Side-chain chemistry of a minibinder for a 2'-5' RNA ligase

The chosen site on the 2'-5' RNA ligase from Bacteroidales posed a problem of mixed chemistry. Arginines and polar groups, which are costly to strip of water, lay among aromatic side chains that favor burial, and a helical minibinder of 65 residues had to accommodate both. All structures and changes in binding described here came from computation rather than experiment.

Target sequence: MKSYLEIKVPISFDAPWFSELRTALKDIPVYWQNGYYHITIVFLDETKNLPMVVAIMHKYLDNANAISITFDKLDVFSTWSGLFIVHLTATRIPEVFQSLVNEIRNEIAFTGSNIQSNFRLHVTLGRISNPEADIKDIEFLIDEIDFPSLTLTLNEVEYREFRGRSIYRNTLK

Starting binder sequence: MKLDFTPEEEKELEQLEKDLKARLDAAFAKNNGEGFVDGEDDISVEFLENRIDDLKQKVKDRQNQ

Backbone model:
């Protein structure tokens, strides 16, 4: 089965900086995220030994502390699929978070599960599929935004079956 | 850059790209053409984007061997 581990990011669609971003890009068709913001820690294309995967979640997440991240950048990148991803990110990933992500991903891979290859700290805000759009124009418009750095506490983790049930949840301390 | 897909990889990529476009178009239609992506649509789209990226990266890595 397909599954994923995520951590929720508590931002609001109506925050002033997000409203400015939407206004700056008002002439571009954007598929905006609304009401769901997260960082994906790992996607499993194929889950092997689900009891062991769940044990890994307990091992690393039952007693983990809440994670403070300072998101200091609005940016855009292109995917191999040809989408432009408008996202919130951080210049520095807290060492404790990067270590947690790496350890979980490595142990899940040792179960024989097929995981998607790379972790990138990004919070998707919107997607642009317009083939006529130039990423440089989008970068310019985003750079005009007076973005305040956001220090957020991330504490809601969830491991879910893809389009299915929640398997593990925890609120980090 | 030109990627040399196998016939099976070409079929998979074509299906993934079709599915991605269908998910985005459905999300756009739901929001009265405003282009909103809700949580279920977001995770579905992200999954497809990552599979496409992994497939293309795999082919690129194979060509550099």
């Amino acid at each position: 089965m397909k599954s994923y581990l995520e951590i929720k990011v508590p931002i609001s669609f109506d925050a002033p900086w997000f409203s400015e971003l939407r206004t700056a890009l008002k002439d571009i068709p954007v598929y905006w995220q609304n009401g769901y913001y997260h960082i994906t820690i790992v996607f499993l294309d194929e889950t092997k030994n689900l009891p062991m995967v769940v044990a890994i979640m307990h091992k690393y997440l039952d007693n983990a502390n809440a994670i403070s991240i300072t998101f200091d950048k609005l940016d855009v990148f292109s995917t191999w699929s040809g989408l432009f991803i408008v996202h919130l990110t951080a210049t520095r990933i807290p060492e404790v978070f990067q270590s947690l992500v790496n350890e979980i991903r490595n142990e899940i891979a040792f179960t024989g599960s097929n995981i998607q290859s790379n972790f990138r700290l990004h919070v998707t805000l919107g997607r642009i599929s317009n083939p006529e759009a130039d990423i440089k124009d989008i970068e310019f418009l985003i750079d005009e935004i007076d973005f305040p750095s956001l220090t957020l506490t991330l504490n809601e983790v969830e491991y879910r079956e893809f389009r299915g049930r929640s398997i593990y949840r925890n609120t980090l301390k | 850059m030109k990627l040399d897909f196998t016939p099976e990889e070409e079929k998979e990529l074509e299906q993934l790209e079709k599915d991605l476009k269908a998910r985005l178009d459905a999300a756009f239609a739901k929001n009265n053409g405003e282009g909103f992506v809700d949580g279920e649509d977001d995770i579905s789209v992200e999954f497809l984007e990552n599979r496409i990226d992994d497939l293309k990266q795999k082919v690129k890595d194979r060509q550099n061997q």

Below, a letter with a number, such as R127, always denotes a target residue, while binder residues are given by position. Each design was built from, and compared with, the best design so far.

The first design changed S to E at position 44, F to Y at 47 and D to V at 53, all in the second helix. The serine had hydrogen-bonded to R163, the phenylalanine lay against K2, F43, D45 and F162, and the aspartate bonded to the W80 backbone. The variant was predicted to be affinity-enhancing and became the best design so far. The glutamate formed a salt bridge with R163, the tyrosine kept the ring contacts while adding hydrogen bonds to D45 and Q116, and the valine rested on F77, T79 and R120. Any of these could have contributed.

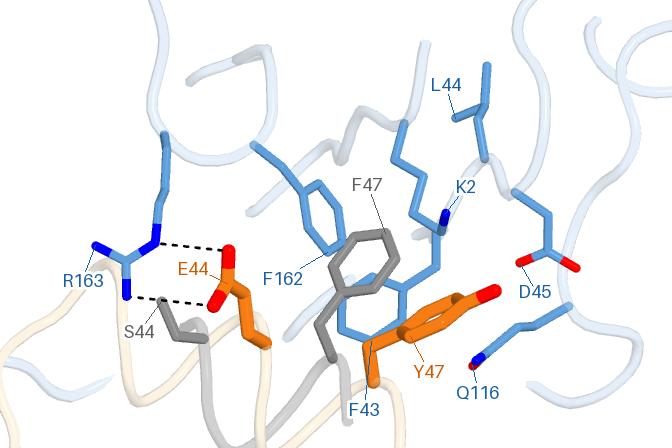
Tyrosine 47 and glutamate 44 near F43, D45, Q116 and R163, with old side chains gray, new ones orange and target residues blue. The close-ups each come from a single predicted structure, whose polar contacts are dashed; some don't hold up in repeat predictions, and the text doesn't count them.

Next came F to I at position 36 and V to K at 37, in the loop between the helices, with R to K at 51. The phenylalanine had contacted F13 and W32 through N34, the valine grazed that stretch, and the arginine brushed Q116. This variant was modelled as a stronger binder, and its changes were carried forward. The isoleucine made backbone hydrogen bonds with W32 and N34, and lysine 37 leaned on N34, while 51 remained peripheral. A β-branched residue may have suited this extended backbone pairing.

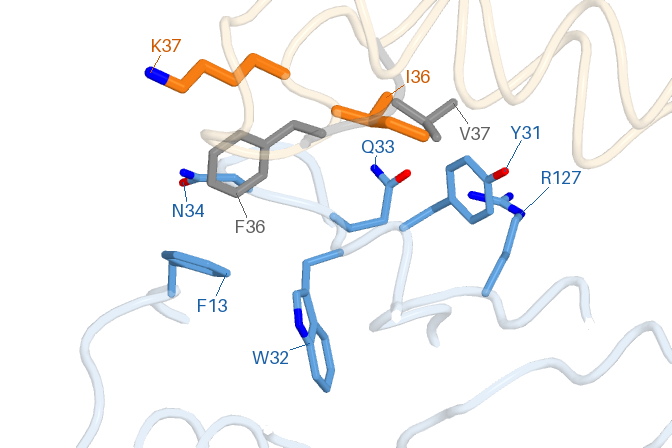
Isoleucine 36 and lysine 37 beside target residues Y31 through N34.

The third design changed F to M at position 28, E to Q at 34 and I to V at 52, which had touched Y31, N34 and W80, respectively. The upshot was weaker predicted binding, and the changes were dropped. Every partner was retained, so the contacts did not explain the loss.

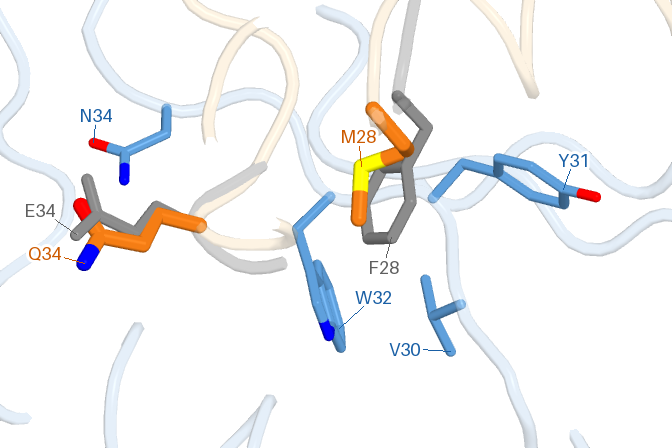
Methionine 28 and glutamine 34 near Y31 and N34.

The fourth changed E to R at position 17, D to Q at 42 and K to R at 51. The glutamate had bonded to W80, the aspartate to Q33, H38 and R127, and the lysine skimmed Q116. With these changes, binding was expected to be comparable, and they were not kept. Arginine 17 and glutamine 42 stayed in contact but lost the polar bonds, which therefore seemed dispensable.

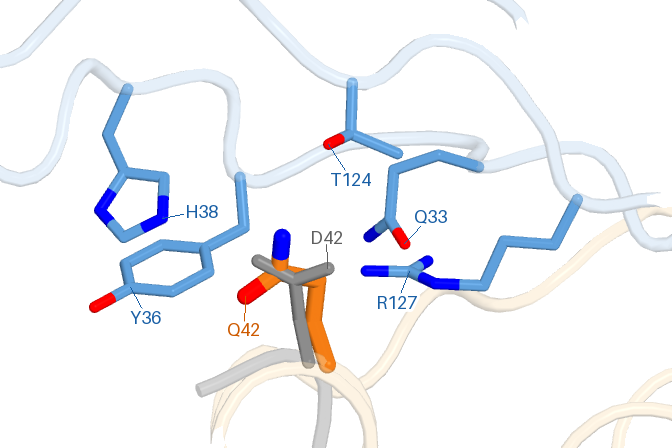
The D to Q change at position 42, near Q33, H38 and R127.

Another design changed I to F at position 36, I to E at 43 and D to N at 54. Position 36 had paired with the target backbone, 43 nestled among Y4, H38, F43 and F162, and 54 hydrogen-bonded to S117. The computed reading was a large loss in affinity. The loop pairing survived, but asparagine 54 let go of S117, and glutamate 43, though bonded to Y4, left H38 and F43. Placing a charge among aromatic rings was plausibly costly.

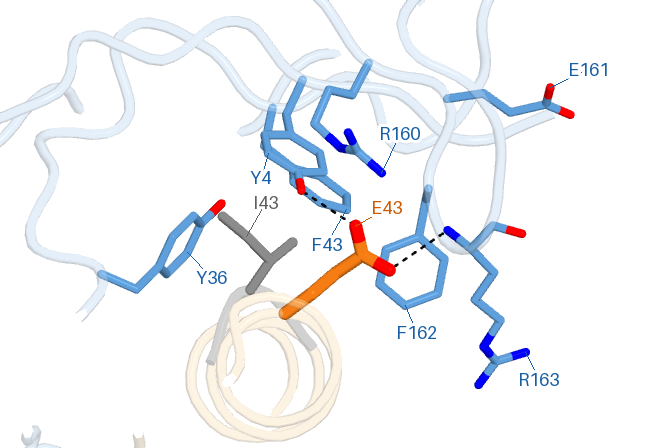
The I to E change at position 43, among Y4, F43 and F162.

The sixth design changed L to F at position 24, in the first helix, E to Y at 40 and Y to I at 47. The leucine had rested on Y31 and R127, the glutamate paired with R160 and R163, and the tyrosine bonded to D45 and Q116. The model classed it as strongly affinity-lowering. Phenylalanine 24 moved toward W80 and L83, tyrosine 40 replaced the salt bridges with hydrogen bonds, and isoleucine 47 reached only F43. Disturbing several regions together left the cause uncertain.

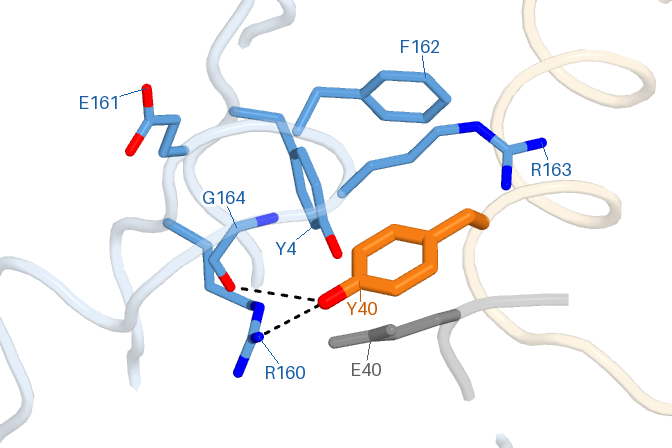
The E to Y change at position 40, near R160, R163 and G164.

The seventh changed D to T at position 42, E to N at 44 and E to M at 46. These acids had engaged R127, R163, and H38 with T40, respectively. Its predicted binding was no different from that of the best design so far, which stood. Threonine bonded to Q33, asparagine to R163, and methionine lay against T40 and F43. Evidently these charges were not essential, and flexible methionine may have traded hydrogen bonding for packing.

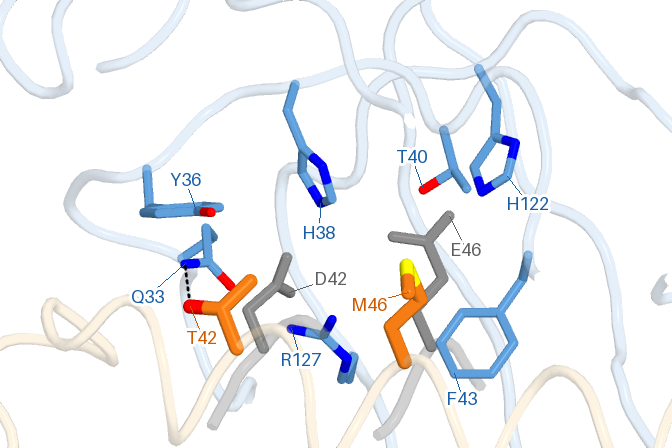
Threonine 42 and methionine 46 near Q33, H38, T40 and F43.

The next design changed L to E at position 24, E to F at 40 and V to E at 45. The leucine had touched Y31 and R127, the glutamate R160 and R163, and the valine R127. In the prediction, it bound much worse. Glutamate 45 gained bonds to Y31 and R127, but glutamate 24 left those residues for L83, and phenylalanine 40 merely lay on R163. The new salt bridge apparently could not repay the loss of nonpolar packing.

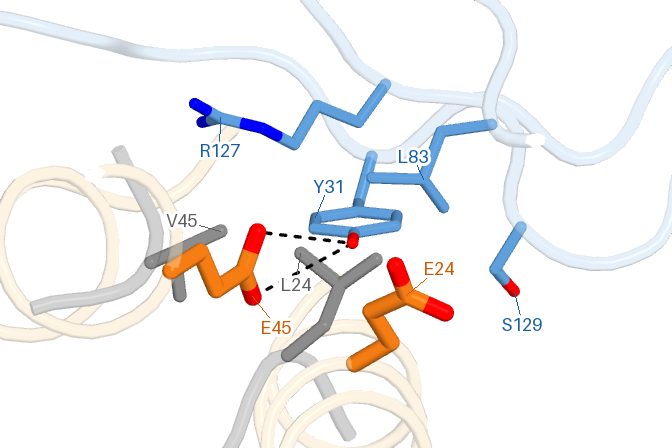
Glutamates introduced at positions 24 and 45, near Y31, L83 and R127.

The ninth changed K to R at position 37, G to P at 39 and D to E at 42. The lysine had met N34, the glycine grazed Y36, and the aspartate bonded to Q33, H38 and R127. Once these were made, modelled binding remained comparable, and they were not adopted. Arginine bonded to N34, glutamate preserved the R127 bridge, and proline settled on Y36. Proline was probably tolerated because a helix's first turn needs no backbone hydrogen donor.

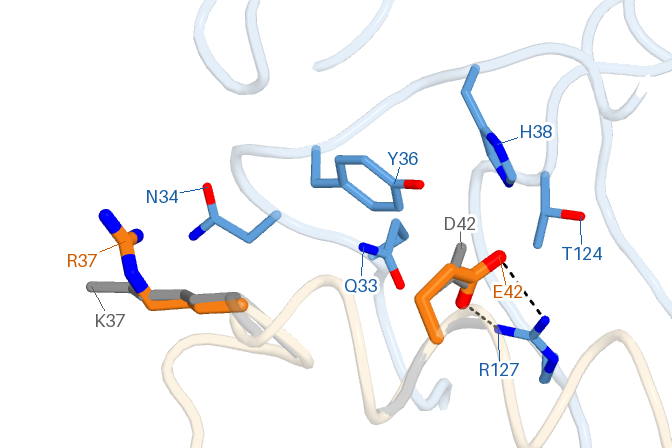
Glutamate 42 and arginine 37 near Q33, N34 and R127.

The tenth changed L to D at position 13, L to A at 24 and E to P at 46, whose original residues had contacted W80, Y31 with R127, and H38 with T40. The calculation pointed to a severe loss in affinity. No reliable bound arrangement emerged, so new contacts could not be assigned. Proline probably disrupted the second helix, while alanine removed much of the leucine's packing surface.

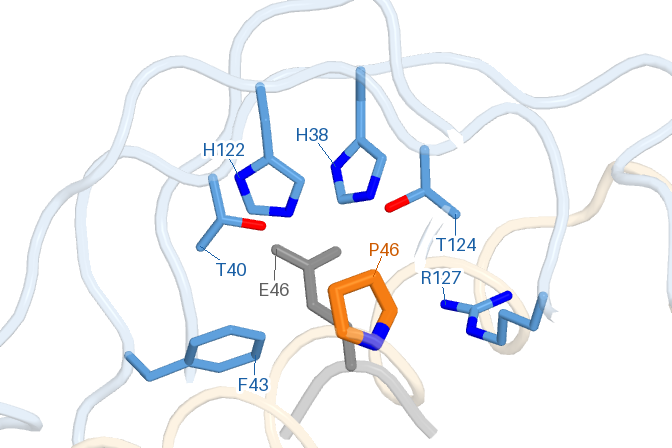
The E to P change at position 46, overlaid on the earlier pose near H38, T40 and F43.

A further design changed L to D at position 24, K to L at 37 and E to Q at 44. These positions had touched Y31 and R127, N34, and R163, respectively. It was predicted to lower affinity sharply. Aspartate 24 bonded to Y31 and S129, leucine 37 spread over Y31, Q33 and R127, and glutamine 44 lost the salt bridge. Since a neutral residue at 44 had been tolerated before, losing leucine 24 seemed a likelier cause.

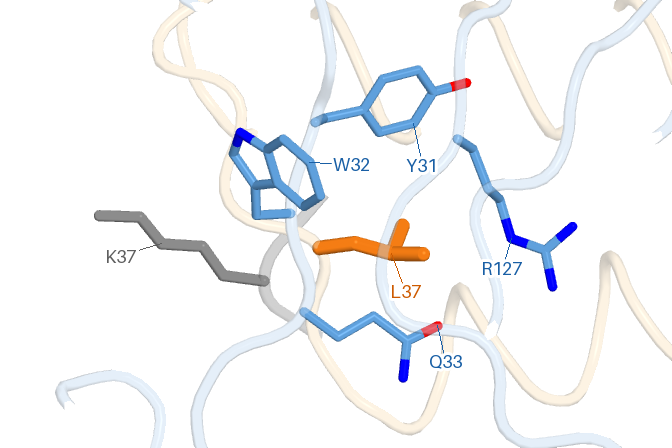
The K to L change at position 37 near Y31, Q33 and R127, with the old binder overlaid on the new pose.

The twelfth changed L to I at position 13, K to P at 51 and I to Q at 52. Positions 13 and 52 had lain against W80, while 51 scarcely reached Q116. This variant was computed to be a far weaker binder, and its placement on the target was unresolved. Although 51 contributed little contact, a proline there probably broke the helix's backbone hydrogen bonding.

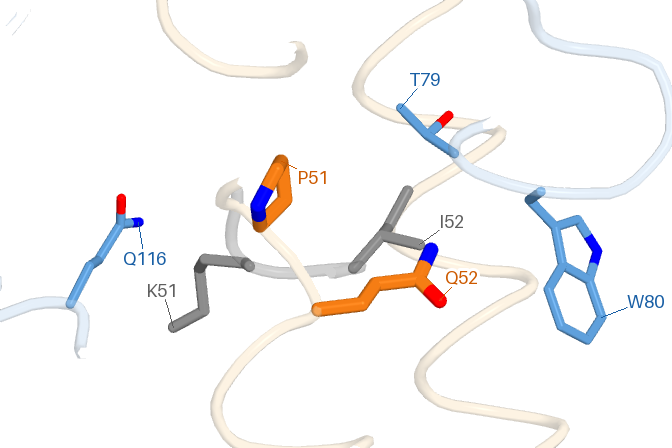
Glutamine 52 and proline 51, overlaid on the earlier pose near T79, W80 and Q116.

The thirteenth changed E to R at position 40, Y to I at 47 and K to R at 56. The glutamate had paired with R160 and R163, the tyrosine reached D45 and Q116, and the lysine met T79 and W80. The net result was poorer predicted binding. Arginine 56 kept its partners, but arginine 40 faced the like charge of R160, and isoleucine 47 touched only F43 and F162. Either repulsion or the tyrosine's lost bonds could have been responsible.

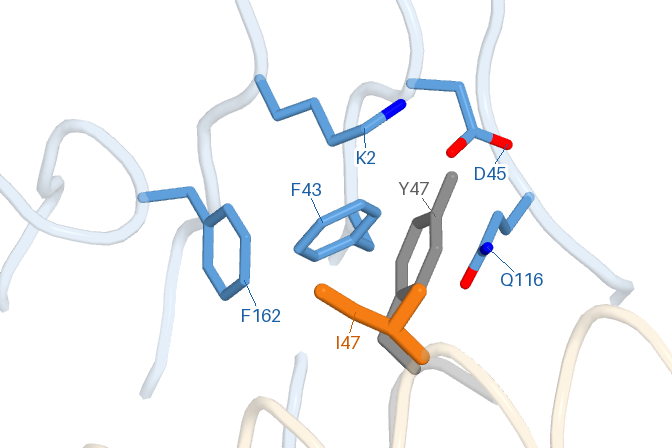
The Y to I change at position 47, among F43, D45, Q116 and F162.

Then came L to I at position 24, E to I at 49 and D to E at 54. The leucine had rested on Y31 and R127, the glutamate formed a salt bridge with R127, and the aspartate held Q116 and S117. With these substitutions, binding was expected to be much poorer. Both isoleucines contacted L83 rather than R127, while glutamate 54 kept S117 but lost Q116. Shape at 24, and charge at 49, may have mattered more than added hydrophobicity.

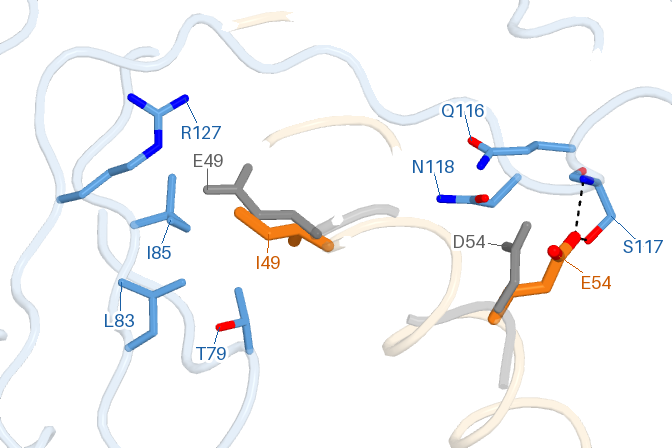
Isoleucine 49 and glutamate 54 near L83, I85, S117 and R127.

The fifteenth changed E to L at position 17, E to L at 46 and Y to K at 47, which had hydrogen-bonded to W80, H38 with T40, and D45 with Q116. The modelled verdict was a large loss in affinity. The binder shifted, leaving leucine 17 barely at S81 and both other residues against F162, with the lysine near R163. Removing neighboring anchors together probably dislodged the second helix.

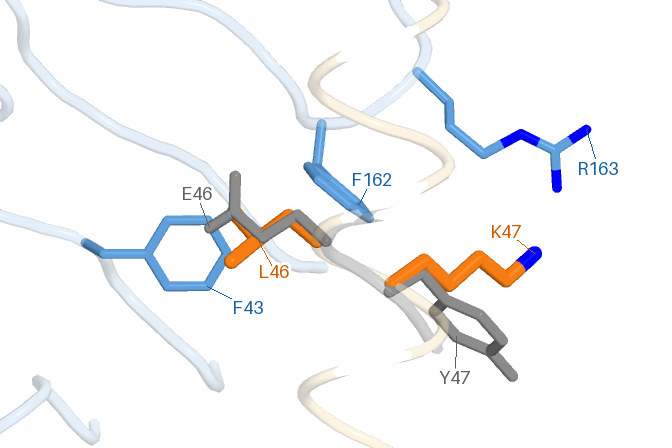
Lysine 47 and leucine 46 near F43, F162 and R163, with the old binder overlaid on the new pose.

The following design changed I to F at position 36, E to Q at 46 and V to R at 53. The isoleucine had paired with W32 and N34, the glutamate met H38, T40 and F43, and the valine touched T79 and N118. The prediction marked it as strongly affinity-lowering. The phenylalanine kept the pairing, glutamine retained only T40, and arginine moved to W80. Lost packing on F43 or T79 may have contributed, although phenylalanine 36 had also accompanied an earlier decline.

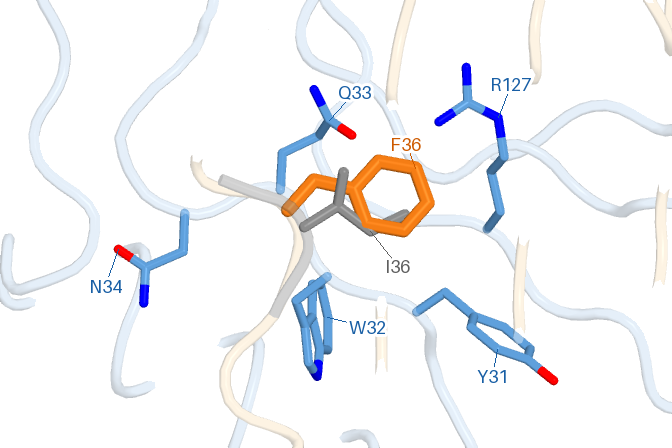
The I to F change at position 36, beside W32, Q33 and N34.

The seventeenth changed E to D at position 17, E to K at 44 and E to W at 46. These glutamates had bonded to W80, R163, and H38 with T40. The variant was predicted to be a much weaker binder. Aspartate lost the W80 hydrogen bond, lysine set a positive charge beside R163, and tryptophan pressed on T40 and F43. Repulsion and excess bulk were plausible causes, as asparagine and methionine had been tolerated at 44 and 46.

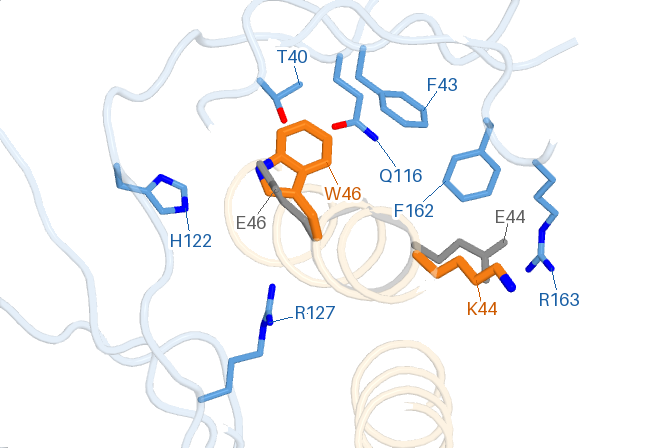
Tryptophan 46 and lysine 44 near T40, F43 and R163.

The eighteenth changed L to Q at position 13, E to K at 40 and K to R at 56. Positions 13 and 56 had touched W80, and 40 had paired with R160 and R163. On balance, computed binding was about the same, and the changes were not retained. Glutamine made no stable contact, lysine sat near R160, and arginine stayed on W80. Tolerance of this charge reversal suggested that the thirteenth design had suffered mainly from losing tyrosine 47.

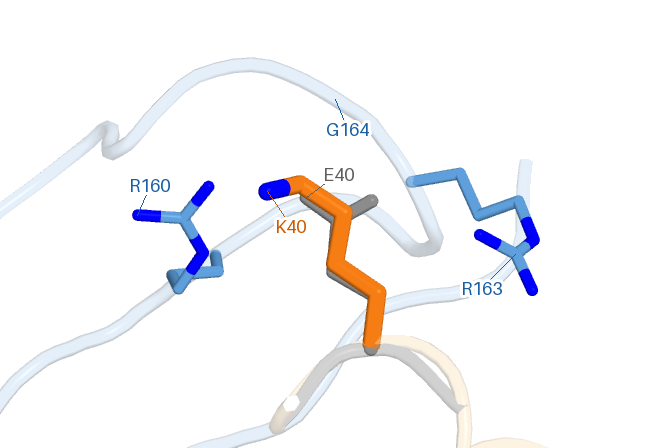
The E to K change at position 40, near R160 and R163.

The nineteenth changed I to F at position 36, D to E at 41 and D to E at 54. The isoleucine had paired with W32 and N34, and the aspartates engaged R163 and S117, respectively. With these changes, binding was expected to be far poorer. Phenylalanine lost the W32 bond, glutamate 41 lost steady contact, and glutamate 54 bonded to S117 only through that residue's backbone. Lengthening the acids may have misplaced their carboxylates, but the recurring phenylalanine was equally suspect.

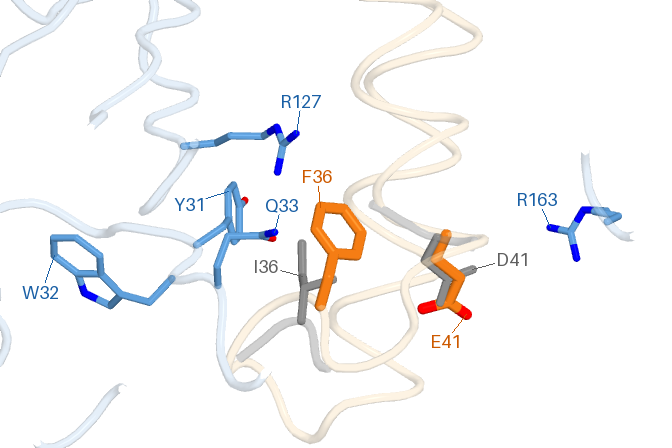
Phenylalanine 36 and glutamate 41 near W32, Q33 and R163.

The best design overall was therefore the second, carrying isoleucine 36, lysine 37, glutamate 44, tyrosine 47, lysine 51 and valine 53. It was predicted to bind far better than the starting design, with a confidently modelled interface.

Final binder sequence: MKLDFTPEEEKELEQLEKDLKARLDAAFAKNNGEGIKDGEDDIEVEYLENKIVDLKQKVKDRQNQ

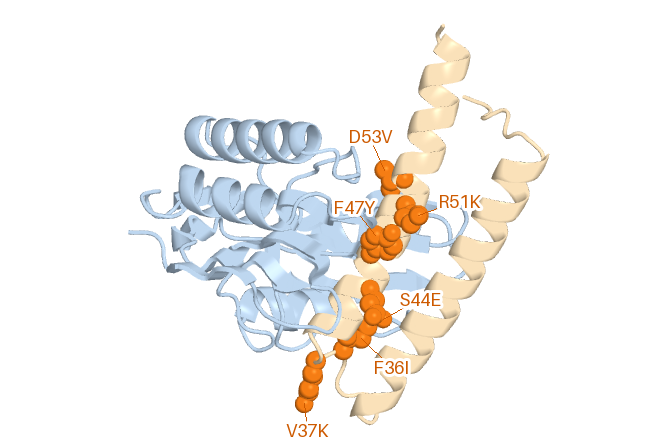
The final complex, with the target pale blue, the binder pale orange and side chains differing from the start as orange spheres.

Because changes always came in groups, the lessons for single positions remained inferences. The predictions favored an intact second helix presenting tyrosine 47 to F43, D45 and Q116, nonpolar isoleucine 43 to the aromatic cluster, and a short aspartate at 54 to S117. Position 46 accepted glutamate or methionine against T40 and F43, whereas its other replacements accompanied large losses. Elsewhere they favored leucine 24 on Y31 and R127, where every substitution accompanied a steep decline, and isoleucine over phenylalanine at 36, paired with the backbone of W32 and N34.

Acids at 41, 44 and 49 complemented the target's arginines, although 44 also accepted asparagine, and positions 13, 17, 40 and 42 tolerated considerable variation. The predictions argued against proline within the helix body, positive charge at 44 or 47, and charged residues in place of the nonpolar ones at 24, 43 and 45.